Substitutions in a nanobody designed against RsfS

The target is the ribosomal silencing factor RsfS from Actinomycetota, a bacterial protein that keeps the ribosomal subunits from joining. The site spans a face of its sheet, the neighboring helices and a loop.

Target sequence: MNARGARALDAREHALLAAEAASDKKAVDLIAMNVADQLVVTDYFVIATGTSDRHVATIAEAVERRMRDAGVHCIGREGEREARWILLDFGDVVMHVFQPAEREFYRLDKLWNDAERLALPEEIASPETAGAGAGAPDGE

Starting nanobody (VHH): EVQLVESGGGLVQTGDSLRLSCAASGSIPNLLYMAWFRQAPGKQRELVARVYPSGSTYYADFAKVRFTISRDTAKQTVYLQMSSLRPEDTAVYYCAVTTFAGSYWGQGTQVTVSS

The predicted pose of the binder on its target:
């Protein structure tokens, strides 16, 4: 076993954890993409949509908390004040939480259309799990 | 295409300070971060520090006290200020820029710290 293989396995588990945390907060359009061939230290992008600035912030907070509980510390944050696009850098995983307009504008999933997608369980990735009009489930 | 040119390396003595520079050419759309890495002989390349567009920074444990990363956005330049250098800091230092689309590397600059 080499260091690269061991790191990739850990990164996959971290990406799943981030996706699960976002899904628990009713994030929509969840995807995880393997970007390791193009980025040096980042192995996965996890991308989610929140329906409002409060929903985006709630998703990001939940992801950061869940990752921290698993011992994965956030080492960089961008965009929290306006919550139109929040970026959380966990090292091997970068979480992107967008409002719909920003998701469409940046089109990360289209940019990485050929990237290997991490298979997410249907209940996590399903578009039918969106509680869109209700806002953040835990404290709107 | 982003091109990176590093400078500032050289031979110094234990206890000296050294400032590395990395100038990026061209536009850098959708920047995630800029970083310094190093690779000592026989060792794997390791992160030294990152700086994000907001100016926020992250440091590897060995770098937290003695090294400072910074950037000049107008010049598209990232710096590594190294203080209290030790022989174990001897390595090739690489600049990296990471965007949504990929990472770009400089050629590396050698830092050698003698006893």
């Amino acid at each position: 076993m080499n260091a690269r293989g061991a790191r990739a396995l850990d990164a996959r588990e971290h990406a799943l954890l981030a996706a699960e945390a976002a899904s628990d907060k009713k994030a929509v359009d969840l995807i995880a993409m393997n970007v390791a061939d193009q980025l040096v230290v980042t192995d996965y992008f996890v991308i989610a949509t929140g329906t409002s600035d409060r929903h985006v912030a709630t998703i990001a907070e939940a992801v950061e908390r869940r990752m921290r509980d698993a011992g994965v510390h956030c080492i960089g944050r961008e965009g929290e004040r306006e919550a139109r696009w929040i970026l959380l850098d966990f090292g091997d995983v970068v979480m992107h939480v967008f409002q719909p307009a920003e998701r469409e504008f940046y089109r990360l999933d289209k940019l990485w259309n050929d990237a290997e997608r991490l298979a997410l369980p249907e209940e996590i990735a399903s578009p039918e799990t969106a509680g869109a009009g209700a806002g953040a489930p835990d404290g709107e | 295409e982003v091109q990176l040119v590093e400078s500032g390396g050289g031979l110094v003595q234990t206890g000296d300070s050294l400032r590395l520079s990395c100038a990026a050419s061209g536009s850098i759309p959708n920047l995630l971060y800029m970083a310094w890495f190093r690779q000592a002989p026989g060792k794997q390349r390791e992160l030294v520090a990152r700086v994000y567009p907001s100016g926020s920074t992250y440091y590897a444990d060995f770098a937290k006290v003695r090294f400072t990363i910074s950037r000049d956005t107008a010049k598209q330049t990232v710096y590594l200020q190294m203080s209290s250098l030790r022989p174990e800091d001897t390595a090739v230092y690489y600049c990296a820029v990471t965007t949504f689309a990929g990472s770009y590397w400089g050629q590396g600059t050698q830092v050698t710290v003698s006893s």

Nothing here was assayed: all structures and all effects on binding are computed predictions. Residues are numbered sequentially along each chain, not by an antibody scheme. Substitutions are always in the nanobody, and each mutant is compared with the parent sequence, meaning the best design up to that point.

1. R50->L/T98->M. In CDR2, R50 forms a salt bridge with target D89, while T98 in CDR3 rests against target L39. With these substitutions, predicted affinity falls sharply. The mutant cannot be placed reliably on the target. Leucine has no charge to pair with D89, a plausible cause, but the longer methionine may also contribute.

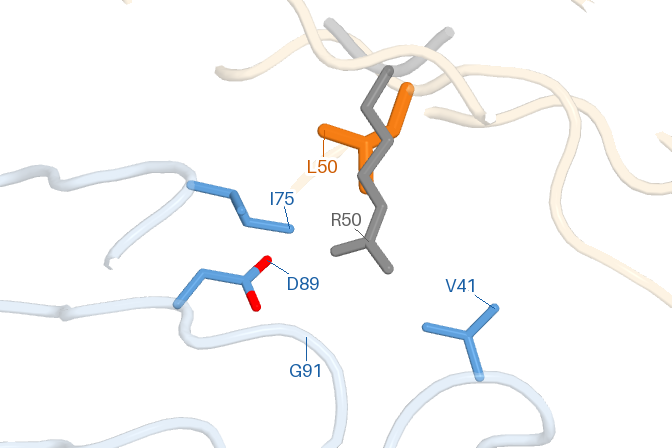
R50->L near target V41, I75, D89 and G91, with the old side chain gray, the new one orange and target residues blue. Each close-up shows one of several predicted models, with close polar atoms joined by dashes; the text counts only contacts that most of the models share.

2. Y58->R. The ring of Y58 in CDR2 lies against target I75. When the substitution is modeled, the complex is strongly destabilized, and no dependable binding geometry emerges. A flexible, charged arginine is probably a poor replacement for an aromatic ring covering a hydrophobic side chain.

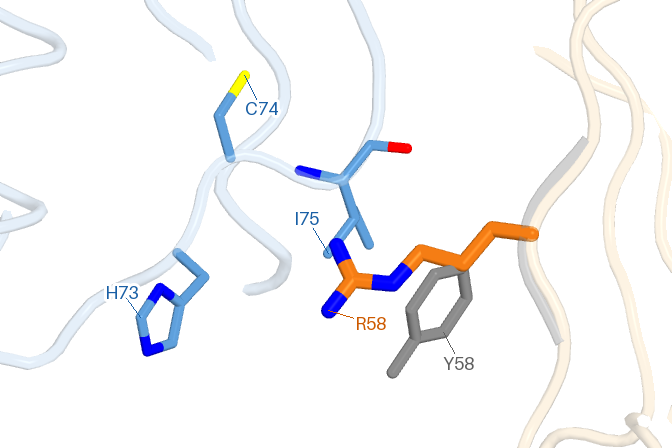
Y58->R, laid onto the earlier design's pose, near target H73, C74 and I75.

3. G102->Q. G102 in CDR3 only grazes target Q38 and L39. Compared with the parent sequence, the mutant is predicted to have higher affinity, and it becomes the new parent. Glutamine makes equally little contact. Elsewhere, R50 settles against target I75 and framework W105 leaves target V40. The contacts offer no clear explanation, although replacing glycine may restrain the loop.

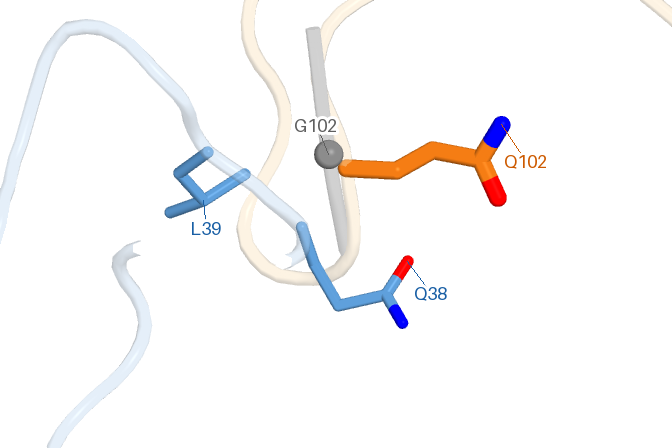
G102->Q beside target Q38 and L39.

4. Y33->K/F100->L. Y33 in CDR1 hydrogen-bonds to target T42. F100 in CDR3 sits against target W85, Y106 and L108, with a backbone hydrogen bond to target W112. This mutant is predicted to bind much worse, and its position on the target is uncertain. Lysine brings a charge near target V41, and leucine reshapes a hydrophobic contact; either could be responsible.

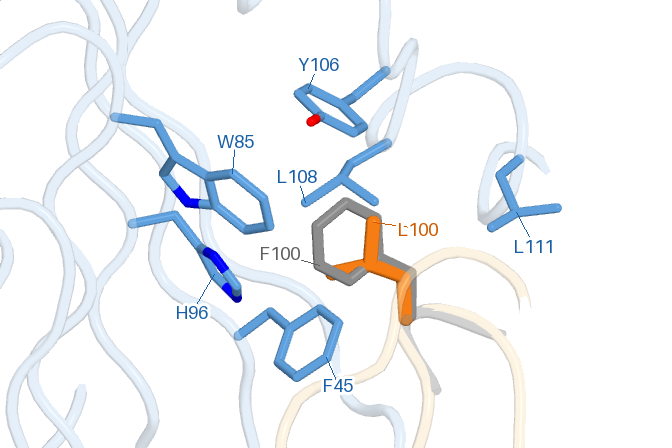
F100->L among target F45, W85, Y106 and L108.

5. T98->I. The threonine contacts target L39. Taken alone, this mutant is expected to bind about as tightly as the parent sequence, which is retained. Isoleucine meets target V41 instead. F100 reaches target L87, and S103 hydrogen-bonds to the backbone of target Q38 and L39. However, L32, Y33 and R50 lose contacts with target F45, T42 and I75, respectively, so gains and losses appear to cancel.

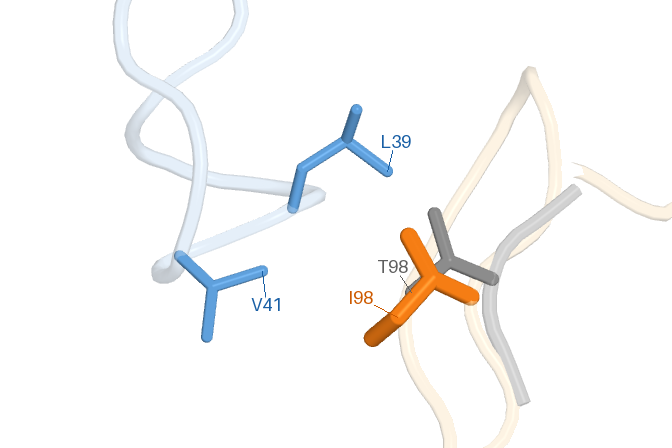
T98->I beside target L39 and V41.

6. R50->K/A101->G. R50 touches target I75 and pairs with target D89, while A101 in CDR3 lies against target L111. As a result of these substitutions, predicted affinity increases, and both are carried forward. Lysine keeps both of arginine's interactions, whereas glycine only brushes the target. Y33 and S103 gain hydrogen bonds to the backbone of target V40, and S103 also packs against that residue. The loop may seat better, but neither substitution can be credited separately.

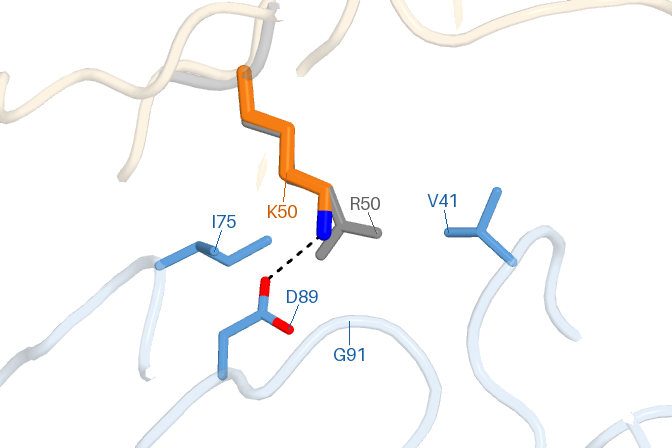
R50->K near target V41, I75, D89 and G91.

7. Y52->N. Y52 in CDR2 lies across target G76, E78 and D89 and hydrogen-bonds to D89. In the model, the substitution greatly destabilizes the complex, leaving no trustworthy arrangement of the two proteins. Asparagine can form hydrogen bonds, but it probably lacks the reach and flat surface to cover this stretch of sheet.

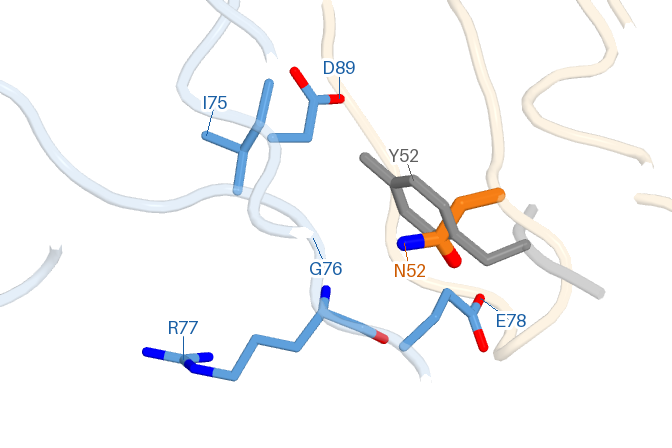
Y52->N near target G76, E78 and D89.

8. F100->V. The phenylalanine contacts target W85, Y106 and L108, and its backbone bonds to target W112. The substitution is predicted to enhance affinity relative to the parent sequence and is kept. Valine loses Y106 but preserves the other interactions. A compact, branched side chain may fit here with less strain. An aromatic ring is evidently unnecessary, which suggests, without proving, that lysine was the larger problem in mutant 4.

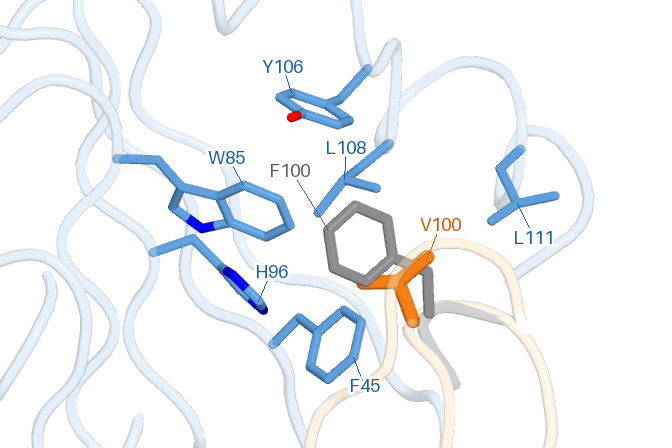
F100->V among target F45, W85, Y106 and L108.

9. P53->A/G101->M. P53 in CDR2 rests on target E78, and G101 lightly touches target Q38, L39, L111 and W112. The prediction for this mutant is much weaker binding. Methionine packs against L111 and S56 gains a hydrogen bond to E78, but alanine scarcely reaches E78. Losing proline may loosen CDR2, or methionine may strain CDR3. Added contacts do not guarantee an improvement.

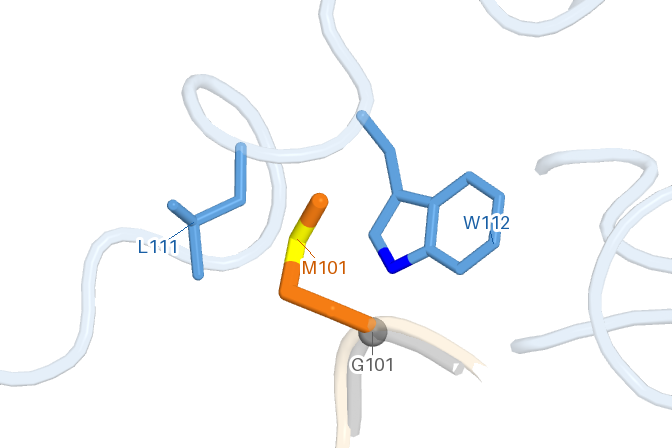
G101->M beside target L111 and W112.

10. N30->L/Y33->F. In CDR1, N30 contacts target Y106, and Y33 hydrogen-bonds to the backbone of target V40. Taken together, the substitutions are expected to tighten binding, and the mutant becomes the parent sequence. L30 touches target W85 as well as Y106, and F33 packs against target V41. T98 also reaches V41, and S56 bonds to target E78. S103 trades its hydrogen bonds to target Q38 and V40 for one to target L39, while W105 loses contact with V40. Better hydrophobic coverage is the likely benefit, though each substitution's share is unknown.

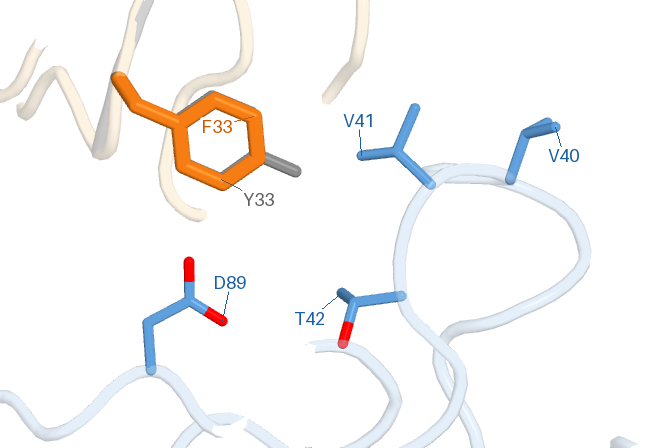
Y33->F near target V40, V41, T42 and D89.

11. S103->M. S103 in CDR3 touches target L39 and hydrogen-bonds to its backbone. With methionine here, predicted affinity decreases. The new side chain contacts target L39 and V41, but the hydrogen bond disappears. T98 and W105 both lose V41, and K50 loses target I75. Methionine seems to displace its neighbors from a surface they already cover.

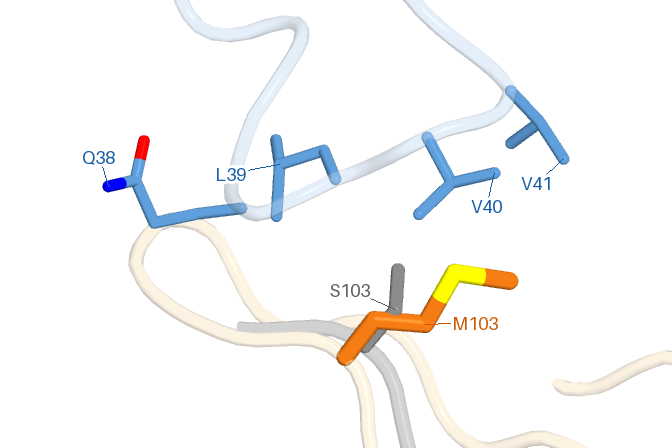
S103->M beside target Q38, L39, V40 and V41.

12. P53->A/G101->E. P53 lies against target E78, while G101 skims target Q38, L39, L111 and W112. When this pair is modeled, the complex is destabilized. Alanine again makes little contact with E78, glutamate adds no substantial interaction, and K50 loses target I75. The cost could come from removing proline or from placing a charge beside hydrophobic residues. Mutant 9 shares P53->A, which casts suspicion on it without isolating it.

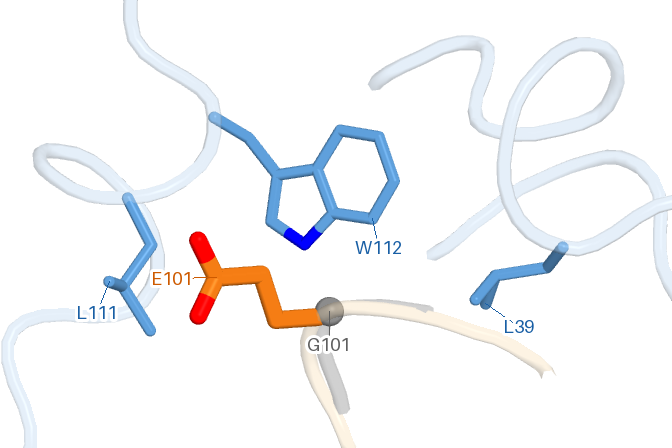
G101->E near target L39, L111 and W112.

13. F33->N. The phenylalanine covers target V41. Relative to the parent sequence, this substitution is predicted to reduce affinity. Asparagine leaves V41 and only grazes target D89. S103 regains a backbone hydrogen bond with target Q38, but K50, S56 and T98 lose their contacts with target I75, E78 and V41, respectively. The ring probably both shields V41 and supports the surrounding interface.

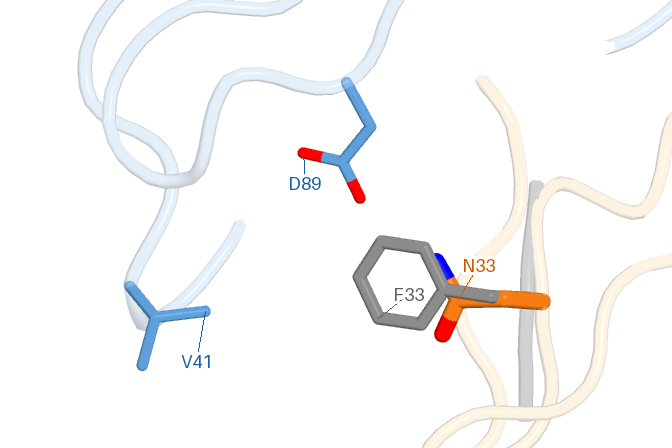
F33->N near target V41 and D89.

14. F33->V/P53->A. F33 contacts target V41, and P53 contacts target E78. This mutant is computed to bind far worse, with no credible placement on the target. Valine is hydrophobic but may be too short to replace the ring. Since the proline is removed as well, the two effects cannot be separated.

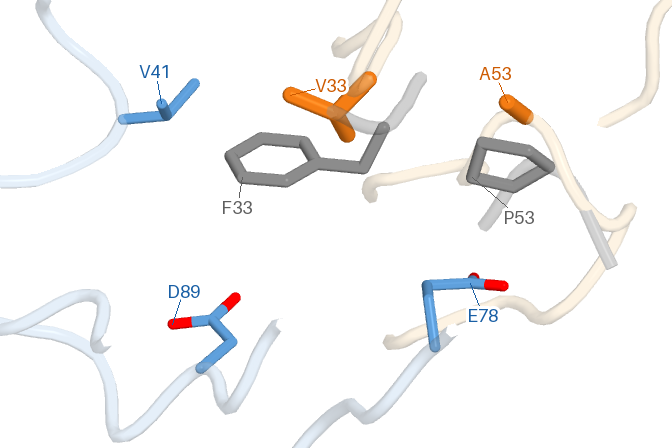
F33->V/P53->A near target V41, E78 and D89.

15. S54->T/Y58->R. S54 in CDR2 hydrogen-bonds to target E78 through both backbone and side chain, and Y58 covers target I75. The mutant is expected to bind much less tightly than the parent sequence, and its binding geometry is unresolved. Y58->R alone was similarly damaging in mutant 2 and could account for this, so little can be concluded about threonine.

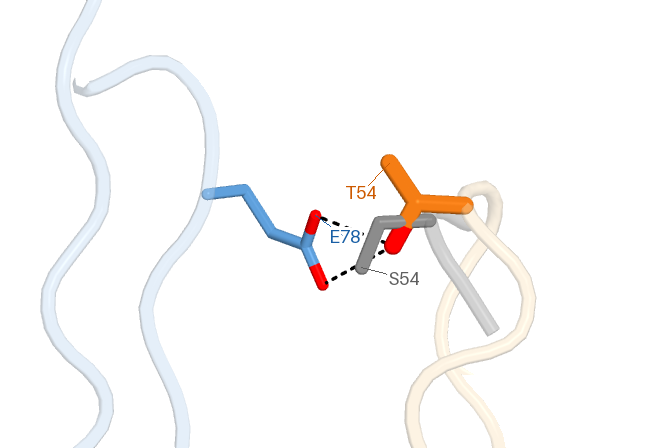
S54->T beside target E78.

16. G101->S. The glycine makes only glancing contact with target Q38, L39, L111 and W112. With this substitution, predicted affinity holds, and the parent sequence is retained. Serine lightly touches Q38, L39 and W112. The position appears to tolerate a small side chain without profiting from it.

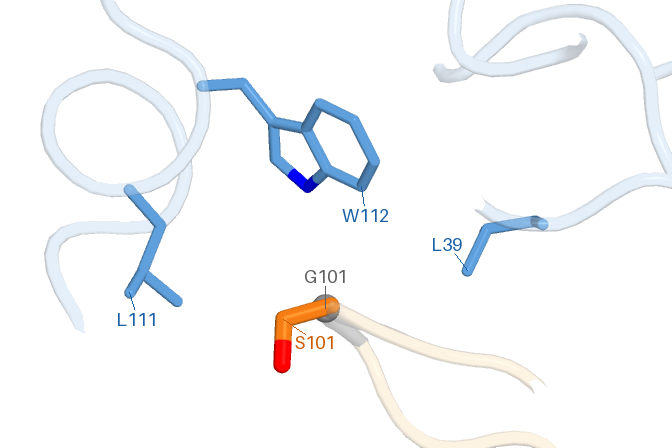
G101->S near target L39, L111 and W112.

The best design is mutant 10, which carries N30->L/Y33->F/R50->K/F100->V/A101->G/G102->Q. It is predicted to bind far better than the starting nanobody, and its interface is modeled with confidence.

Final sequence: EVQLVESGGGLVQTGDSLRLSCAASGSIPLLLFMAWFRQAPGKQRELVAKVYPSGSTYYADFAKVRFTISRDTAKQTVYLQMSSLRPEDTAVYYCAVTTVGQSYWGQGTQVTVSS

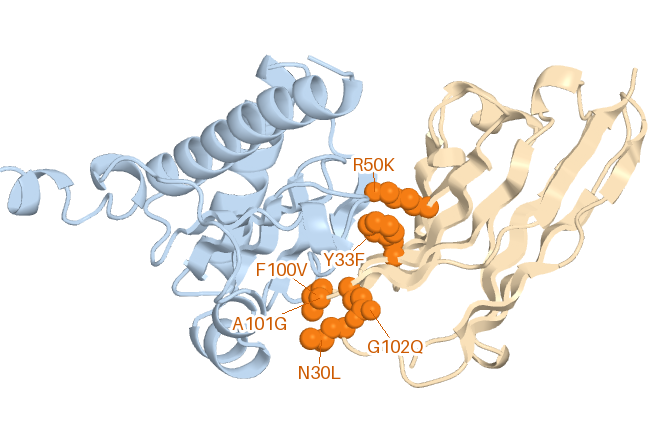
The final complex, with the target pale blue, the nanobody pale orange and side chains that differ from the start as orange spheres.

On the target's sheet, the predictions favor tyrosines at nanobody positions 52 and 58, the first spanning target G76, E78 and D89 and the second covering target I75. The better designs also keep a positive charge at position 50 for D89, and P53 and S54 against E78, although none of these three positions was changed alone.

Elsewhere, the predictions favor hydrophobic side chains of suitable size: an aromatic ring at nanobody position 33 over target V41, a compact valine at 100 against target W85 and L108, and probably leucine at 30 against target W85 and Y106. Nanobody L32, F37, T98 and W105 complete the packing on target F45 and V41. Small residues suit positions 101 and 103, where S103 bonds to the backbone of target L39, and glutamine is preferred to glycine at 102.

The substitutions to avoid are those that replace the rings at 33, 52 or 58 with small or charged residues, or put a long side chain at 103. Removing the charge at 50, removing the proline at 53 and lengthening the side chain at 101 also look unfavorable, on the weaker evidence of double mutants.